User: What surface does this minibinder cover on its target, the imidazole glycerol phosphate synthase subunit HisH from Actinomycetota?

Target: MTNVTVLDFEMGNLRSVAKALEKVGASVDVSAEVDRNADALVVPGQGAFGSCVLNLGARMDDVRAWIADGLPYLGICLGLQVLFDSSEESEEKGASVFAGDVVRFPAGPKVPHIGWNEVSSRAGTRLFDGIDAGTRFYFVHSYYPVPADAGVVAATSDYAVEFCCAAERENVMATQFHPEKSGDAGLALLSNFVRAAAR

Starting binder: MSRFRSIRAKDLSEHERFFLYIAFRQAQASGKGIGDEELLARFRRARREGEESFAPFIEAWFALDMDELEELEREFRELLR

Computed backbone of the complex, before any changes:
Amino acid sequence: MTNVTVLDFEMGNLRSVAKALEKVGASVDVSAEVDRNADALVVPGQGAFGSCVLNLGARMDDVRAWIADGLPYLGICLGLQVLFDSSEESEEKGASVFAGDVVRFPAGPKVPHIGWNEVSSRAGTRLFDGIDAGTRFYFVHSYYPVPADAGVVAATSDYAVEFCCAAERENVMATQFHPEKSGDAGLALLSNFVRAAAR
Amino acid sequence: MSRFRSIRAKDLSEHERFFLYIAFRQAQASGKGIGDEELLARFRRARREGEESFAPFIEAWFALDMDELEELEREFRELLR
Repeated sequence: MTNVTVLDFEMGNLRSVAKALEKVGASVDVSAEVDRNADALVVPGQGAFGSCVLNLGARMDDVRAWIADGLPYLGICLGLQVLFDSSEESEEKGASVFAGDVVRFPAGPKVPHIGWNEVSSRAGTRLFDGIDAGTRFYFVHSYYPVPADAGVVAATSDYAVEFCCAAERENVMATQFHPEKSGDAGLALLSNFVRAAAR
Repeated sequence: MSRFRSIRAKDLSEHERFFLYIAFRQAQASGKGIGDEELLARFRRARREGEESFAPFIEAWFALDMDELEELEREFRELLR
């Protein structure tokens, strides 16, 4: 049984994330604190980048330490964005786990990007193992990360521009889309993370 | 079902109409009396004003779990026919 902490820093409704992880076989604890005895850490979130950083507060250091120690991490939406250096949305700085910045979609398309969209995954990722190219996931966001190192990009999607919608490097996995709202495909992706976190 | 006339709002994408449907169903359940036309007007205003004005619609969607979302999506798809 994989024990997963879903970190609660008052950024959205965590029930959907917890239920989805339980459906794929995880034992979930929703907690305001990082639990070093857990097998995995999930950082969800919806809303503004700056609020995410401020609400995490001192726990940002706990998240950095978790990741630096090679422990399994999954970020969802804000949990992806916070891994980068900065965001156009705010003067607050991210965790700098990945070099790069979070930027707004260009003028032209409707913002936020809302709905199902196709995801093109990189071959060999653990996160997308067994998930066909072009599988659709559910997006709700106005900003997206631009990694300085293309090697961390696990998947892209297209909305006005081709953009990074998932990242994976070693123990760190994260998505811009919401797997907890993406049906069977979302459950498959969460199952891949839980399997990767086992052992 | 006939009460959600915004299903025909062709200036909105299918997904935008679905977000509006979610808000409509929540308004009906709460008894607030906010109707289809008022929600549509608020949505169109949010699209013109941008991201912050969308927050109530996004919050309504975010509050649903996968089972609830699937149920509403099935209902919505029936309206599309």

Advisor: The 81-residue binder covers target loops around K110, P112 and I114, a neighboring patch formed by Y138, V140, H178 and K181, and a positively charged helix bearing R15, K19 and K23. All the structures and outcomes here come from computational predictions assessed at the interface, and none is measured.

User: What does the binder mutation F62M do in helix 3?

Advisor: It is predicted to bind better and becomes the current lead. The phenylalanine lies against target G12, N13, Q46, H178 and K181, whereas methionine keeps just the Q46 contact and the backbone hydrogen bond to K181. A flexible chain may fit here more easily than a rigid ring, though the contacts alone don't explain the gain.

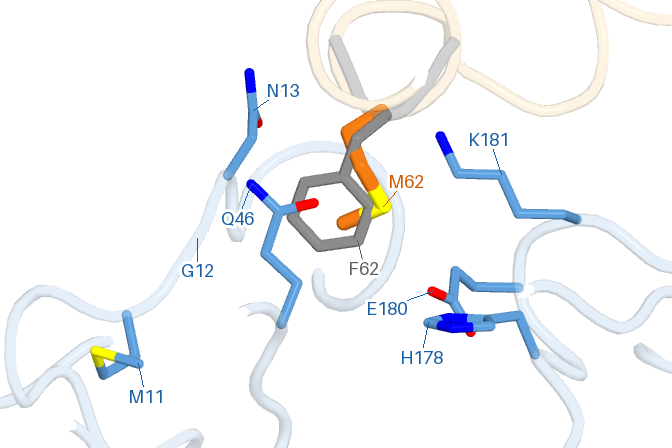
F62M near target N13, Q46, H178 and K181, with the old side chain in gray, the new one in orange and target residues in blue. Each close-up shows one of several predicted models, with close polar atoms joined by dashes; a bond that most other predictions lack is treated as absent in the text.

User: With M62 carried forward, how does D11L/E51R/L64I fare?

Advisor: This design comes out behind in the prediction. In helix 3, binder E51 has a salt bridge to target R104 and a hydrogen bond to S142; arginine trades these for target E89 and the G47 backbone. In the binder's loops, L11 finds no lasting partner, while I64 keeps the backbone bond to target K181. The cost can't be assigned to any one mutation.

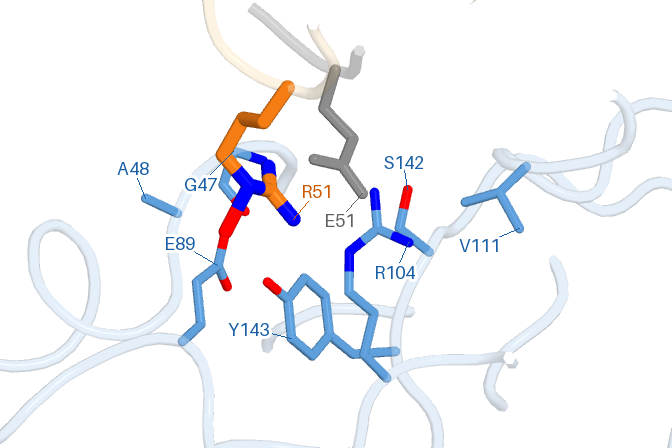
E51R among target G47, E89, R104 and S142.

User: What about L64Q alone?

Advisor: It is a far poorer predicted binder. Binder L64, in the loop between helices 3 and 4, bonds to target K181 through its backbone. The variant can't be placed reliably on the target, so its contacts are unknown. Since glutamine has the same backbone, leucine's hydrophobic side chain may be what holds this loop in shape.

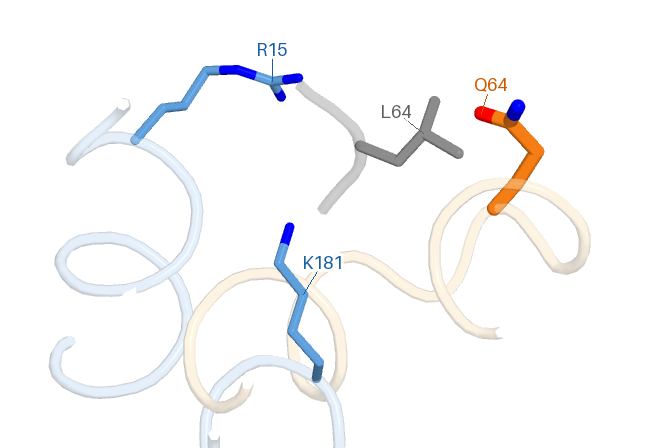
L64Q overlaid on the current lead's pose, beside target R15 and K181.

User: How does D11T/S13T/E16R compare with the current lead?

Advisor: The calculation disfavors it. Binder E16, in helix 1, forms a salt bridge with target K110. Arginine reaches the target P112 backbone but puts a positive charge beside that lysine, a plausible penalty. The loop threonines make little or no contact, and binder H15, R47 and F54 each lose some packing, so charge may be only part of the cause.

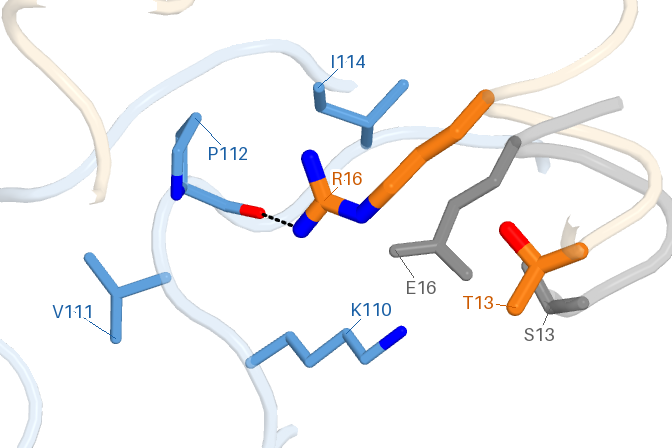
E16R and S13T near target K110, P112 and I114.

User: And E59Q, in helix 3?

Advisor: It comes out about level in the prediction and isn't carried forward. Neither glutamate nor glutamine holds a lasting contact with the target, which probably explains why removing the charge matters so little.

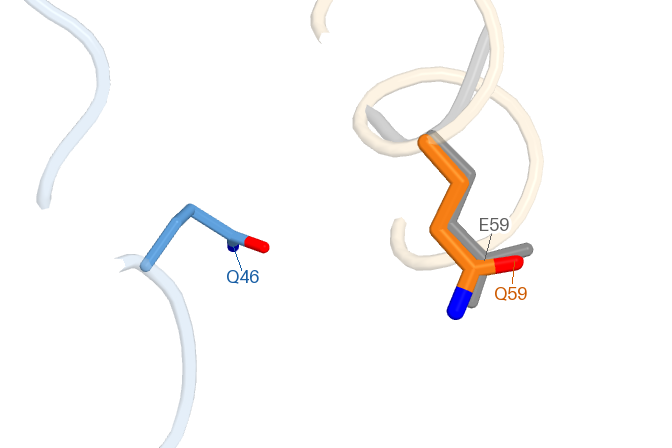
E59Q with target Q46.

User: What happens with A63Q/E68T?

Advisor: The design is predicted to bind worse. Target R15 loses its hydrogen bond with the binder's A63 backbone, at the end of helix 3, and its salt bridges with binder E68 and D65. The new glutamine only grazes target N13 and K181. Contacts gained elsewhere apparently don't make up for dismantling this network, though neither mutation is tested alone.

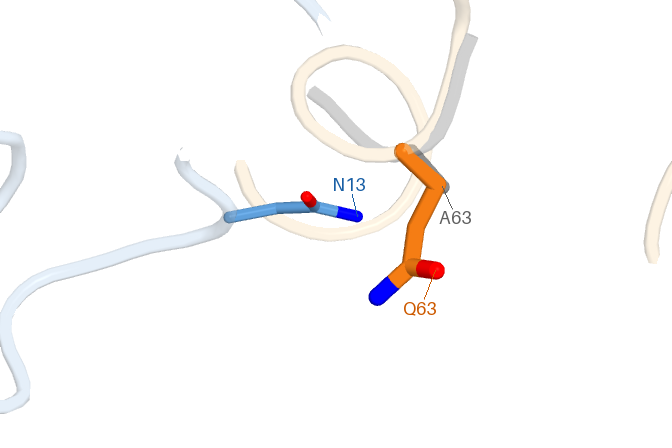
A63Q beside target N13.

User: What does M66N do at the start of helix 4?

Advisor: It falls far behind in the prediction. Methionine stretches across target E180, K181, G183 and L187, while asparagine reaches only G183, bonding to its backbone. Binder D65 also stops resting against target K19. The likely lesson is that a short polar group can't replace a long nonpolar chain here, even when it adds a hydrogen bond.

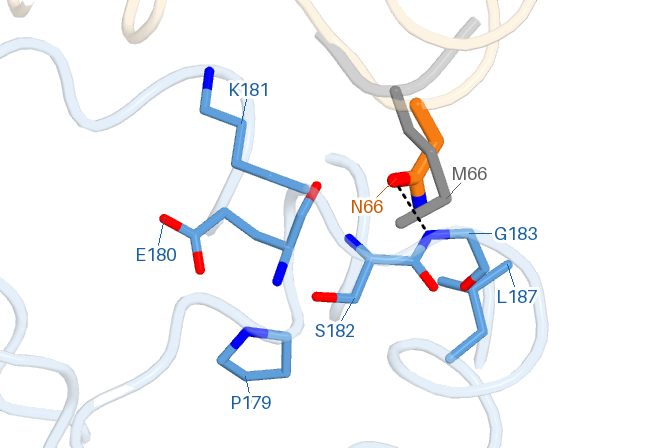
M66N with target E180, K181, G183 and L187.

User: And its loop neighbor, with D65P?

Advisor: That makes a poorer predicted binder. Aspartate pairs with target R15 and K19, whereas proline merely brushes them, and binder D67 loses its salt bridge to target K23 too. This basic helix seems to want acidic partners, and proline may also distort the loop.

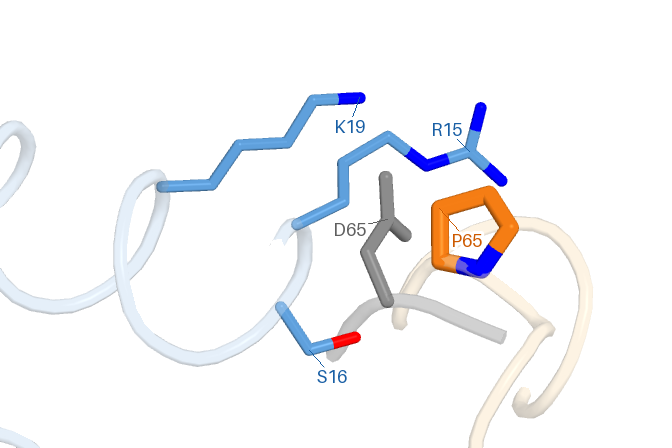
D65P facing target R15, S16 and K19.

User: How does L64F/E73I do?

Advisor: It is strongly disfavored by the calculation. Binder F64 retains the backbone bond to target K181, and I73 in helix 4 skims target W116 much as glutamate does, so the contacts don't explain the drop. Taken with L64Q, it suggests that the loop prefers leucine, but E73I could contribute.

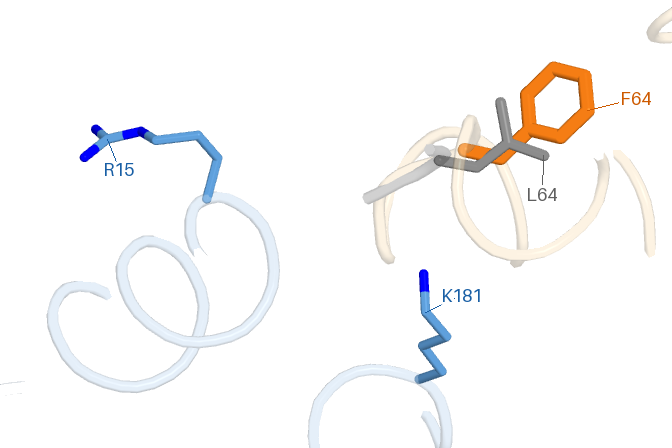
L64F near target R15 and K181.

User: What about L12Y, in the loop before helix 1?

Advisor: It is predicted to bind worse. Leucine's faint contact with target K110 disappears, binder H15 comes off target W116, and binder F54 comes off target P112. The larger ring may shift nearby parts of the binder while adding no contact of its own.

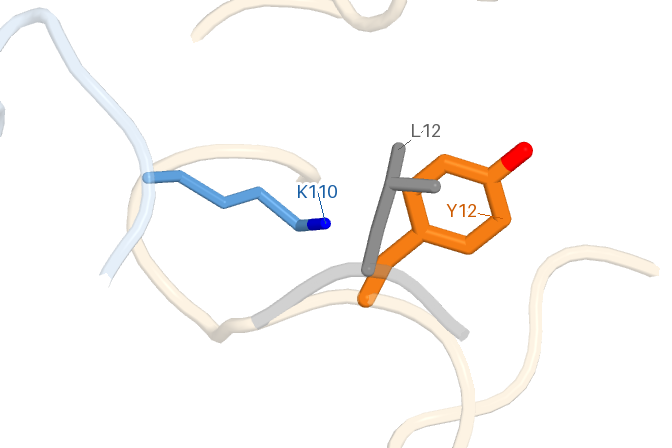
L12Y with target K110.

User: What is the outcome for E51K/W61D/E73S?

Advisor: This design trails the current lead in the prediction. Binder W61, in helix 3, rests on target Y138, V140, H178 and K181. Aspartate gains a hydrogen bond to Y138 and a salt bridge to K181 but leaves V140 and H178. Binder K51 gives up the bonds to target R104 and S142, and S73 has no lasting partner. Lost aromatic packing and lost polar bonds are both plausible causes.

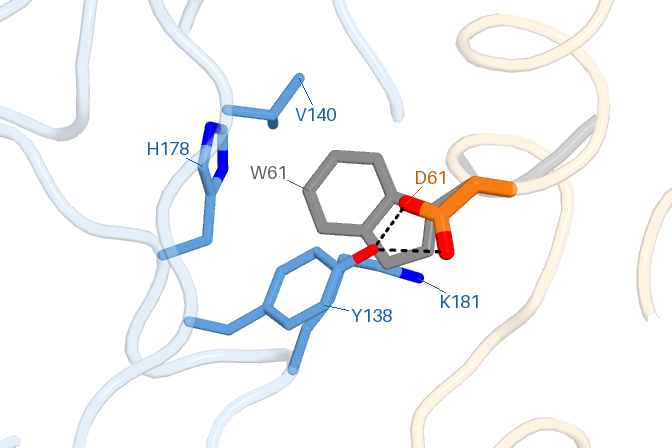
W61D among target Y138, V140, H178 and K181.

User: And F19L, in helix 1?

Advisor: The calculation disfavors it. Phenylalanine spans target I114, Y138 and V140, while leucine reaches only I114. Binder H15 also switches from target W116 to Y138. Being hydrophobic seems insufficient here without the ring's breadth.

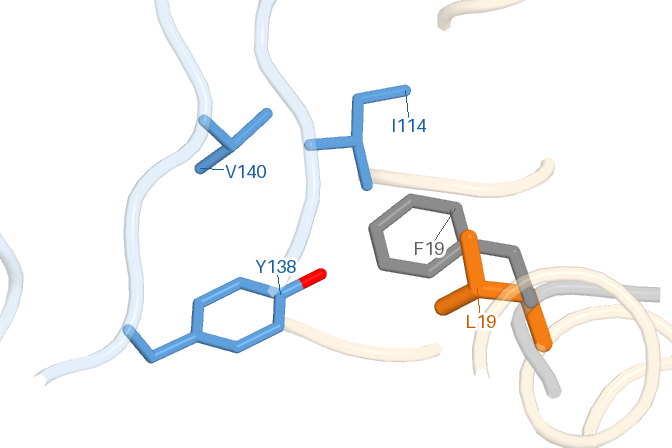
F19L beside target I114, Y138 and V140.

User: What does F54P do?

Advisor: It gives a poorer predicted binder. Phenylalanine covers target P112 and I114, and proline holds neither. Binder E52 picks up target R104 and V111, but binder E51 loses its bond to target S142. Besides removing a nonpolar surface, proline probably disturbs helix 3, since it lacks a backbone amide hydrogen.

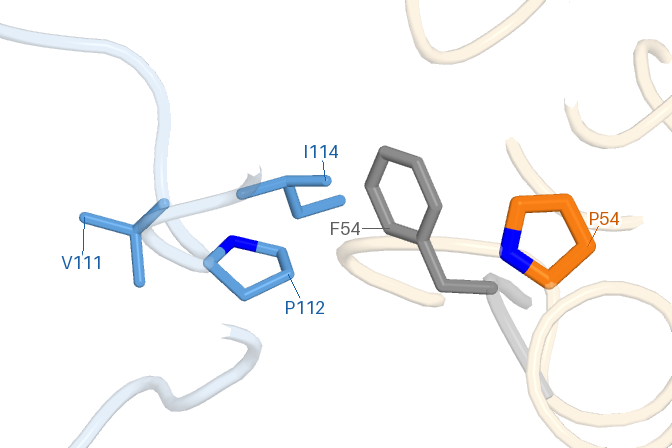
F54P near target V111, P112 and I114.

User: How about L12I/R47S?

Advisor: It comes out behind in the prediction. From helix 2, binder R47 lies along target K110 and hydrogen bonds to the backbone of V111 and P112; serine only grazes V111. Binder position 12 stays marginal either way. Arginine's reach may be worth the like charge nearby, although L12I could share the cost.

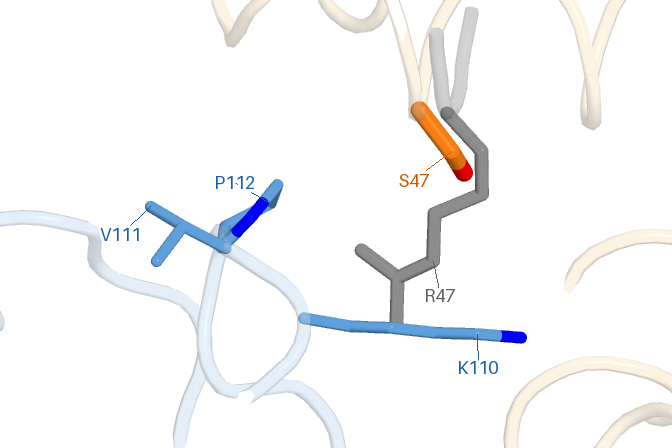
R47S with target K110, V111 and P112.

User: What happens with H15N/E70R?

Advisor: The calculation favors this design, and it becomes the current lead. In helix 1, asparagine stays against target G115 and replaces histidine's packing against W116 with a hydrogen bond to that residue's backbone. In helix 4, binder E70 hardly reaches the target, while arginine forms a salt bridge with target D184 despite sitting near K23. Either new polar link, or both, could account for the gain.

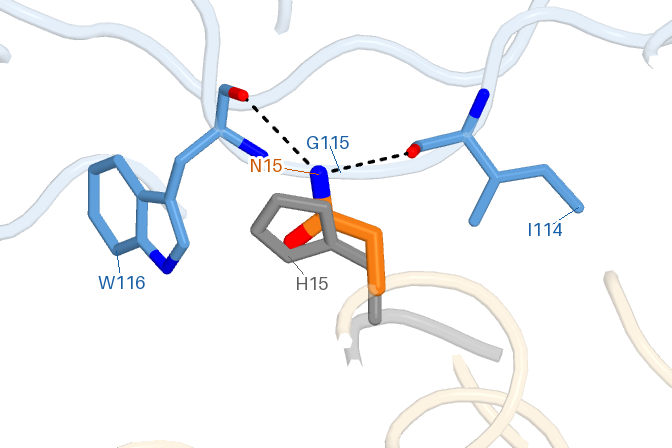
H15N beside target I114, G115 and W116.

User: On top of those, what does R25K/S30A/W61F do?

Advisor: It is predicted to bind better and takes over as the current lead. Phenylalanine keeps tryptophan's contacts with target Y138, V140 and K181 and leaves H178, while binder M62 now settles against H178 and K181. Binder E16 also gains target I114. The smaller ring may give its neighbor room. Positions 25 and 30 in helix 1 stay off the interface, but indirect effects from them remain possible.

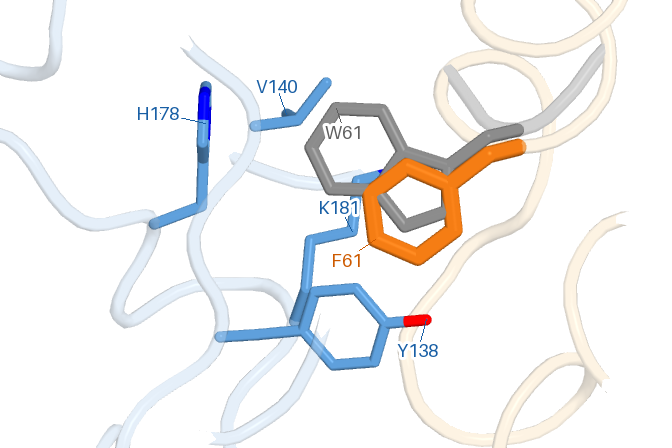
W61F among target Y138, V140, H178 and K181.

User: Which design is best overall?

Advisor: The one carrying H15N/R25K/S30A/W61F/F62M/E70R, which is predicted to bind far better than the start and has a confidently modelled interface.

Its sequence is: MSRFRSIRAKDLSENERFFLYIAFKQAQAAGKGIGDEELLARFRRARREGEESFAPFIEAFMALDMDELRELEREFRELLR

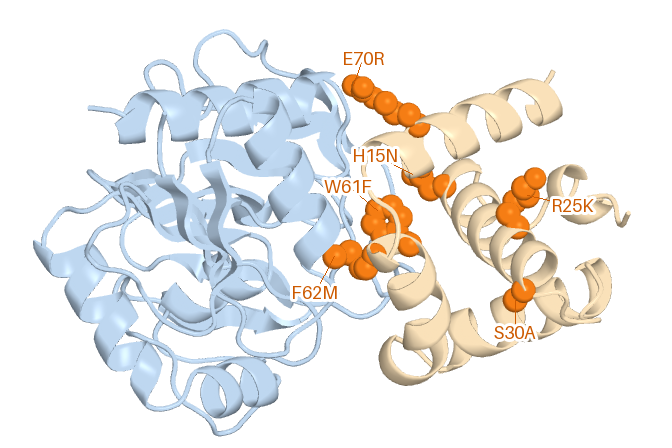
The whole final complex, with the target in pale blue, the binder in pale orange and side chains that differ from the start as orange spheres.

User: So what does this target want from a binder?

Advisor: The predictions favor a nonpolar center. Binder F19, F54 and F61 lay aromatic rings over target P112, I114, Y138 and V140, while flexible M62 and M66 flank target K181. The binder's backbone at positions 61, 62 and 64 also bonds to that lysine, with leucine preferred at 64.

Around this center, they favor matched polar groups: acidic binder D65, D67 and E68 against target R15, K19 and K23, binder E16 against target K110, and hydrogen bonds from binder R47 and E51 to target P112 and S142. Binder N15 and R70, favored as a pair, add links to the target's W116 backbone and D184.

They disfavor polar replacements at binder positions 64 and 66 especially, along with proline at 54 or 65, leucine at 19 and tyrosine at 12. Charge reversals at 16 or 51 and aspartate at 61 also look unfavorable, though they appear only alongside other mutations.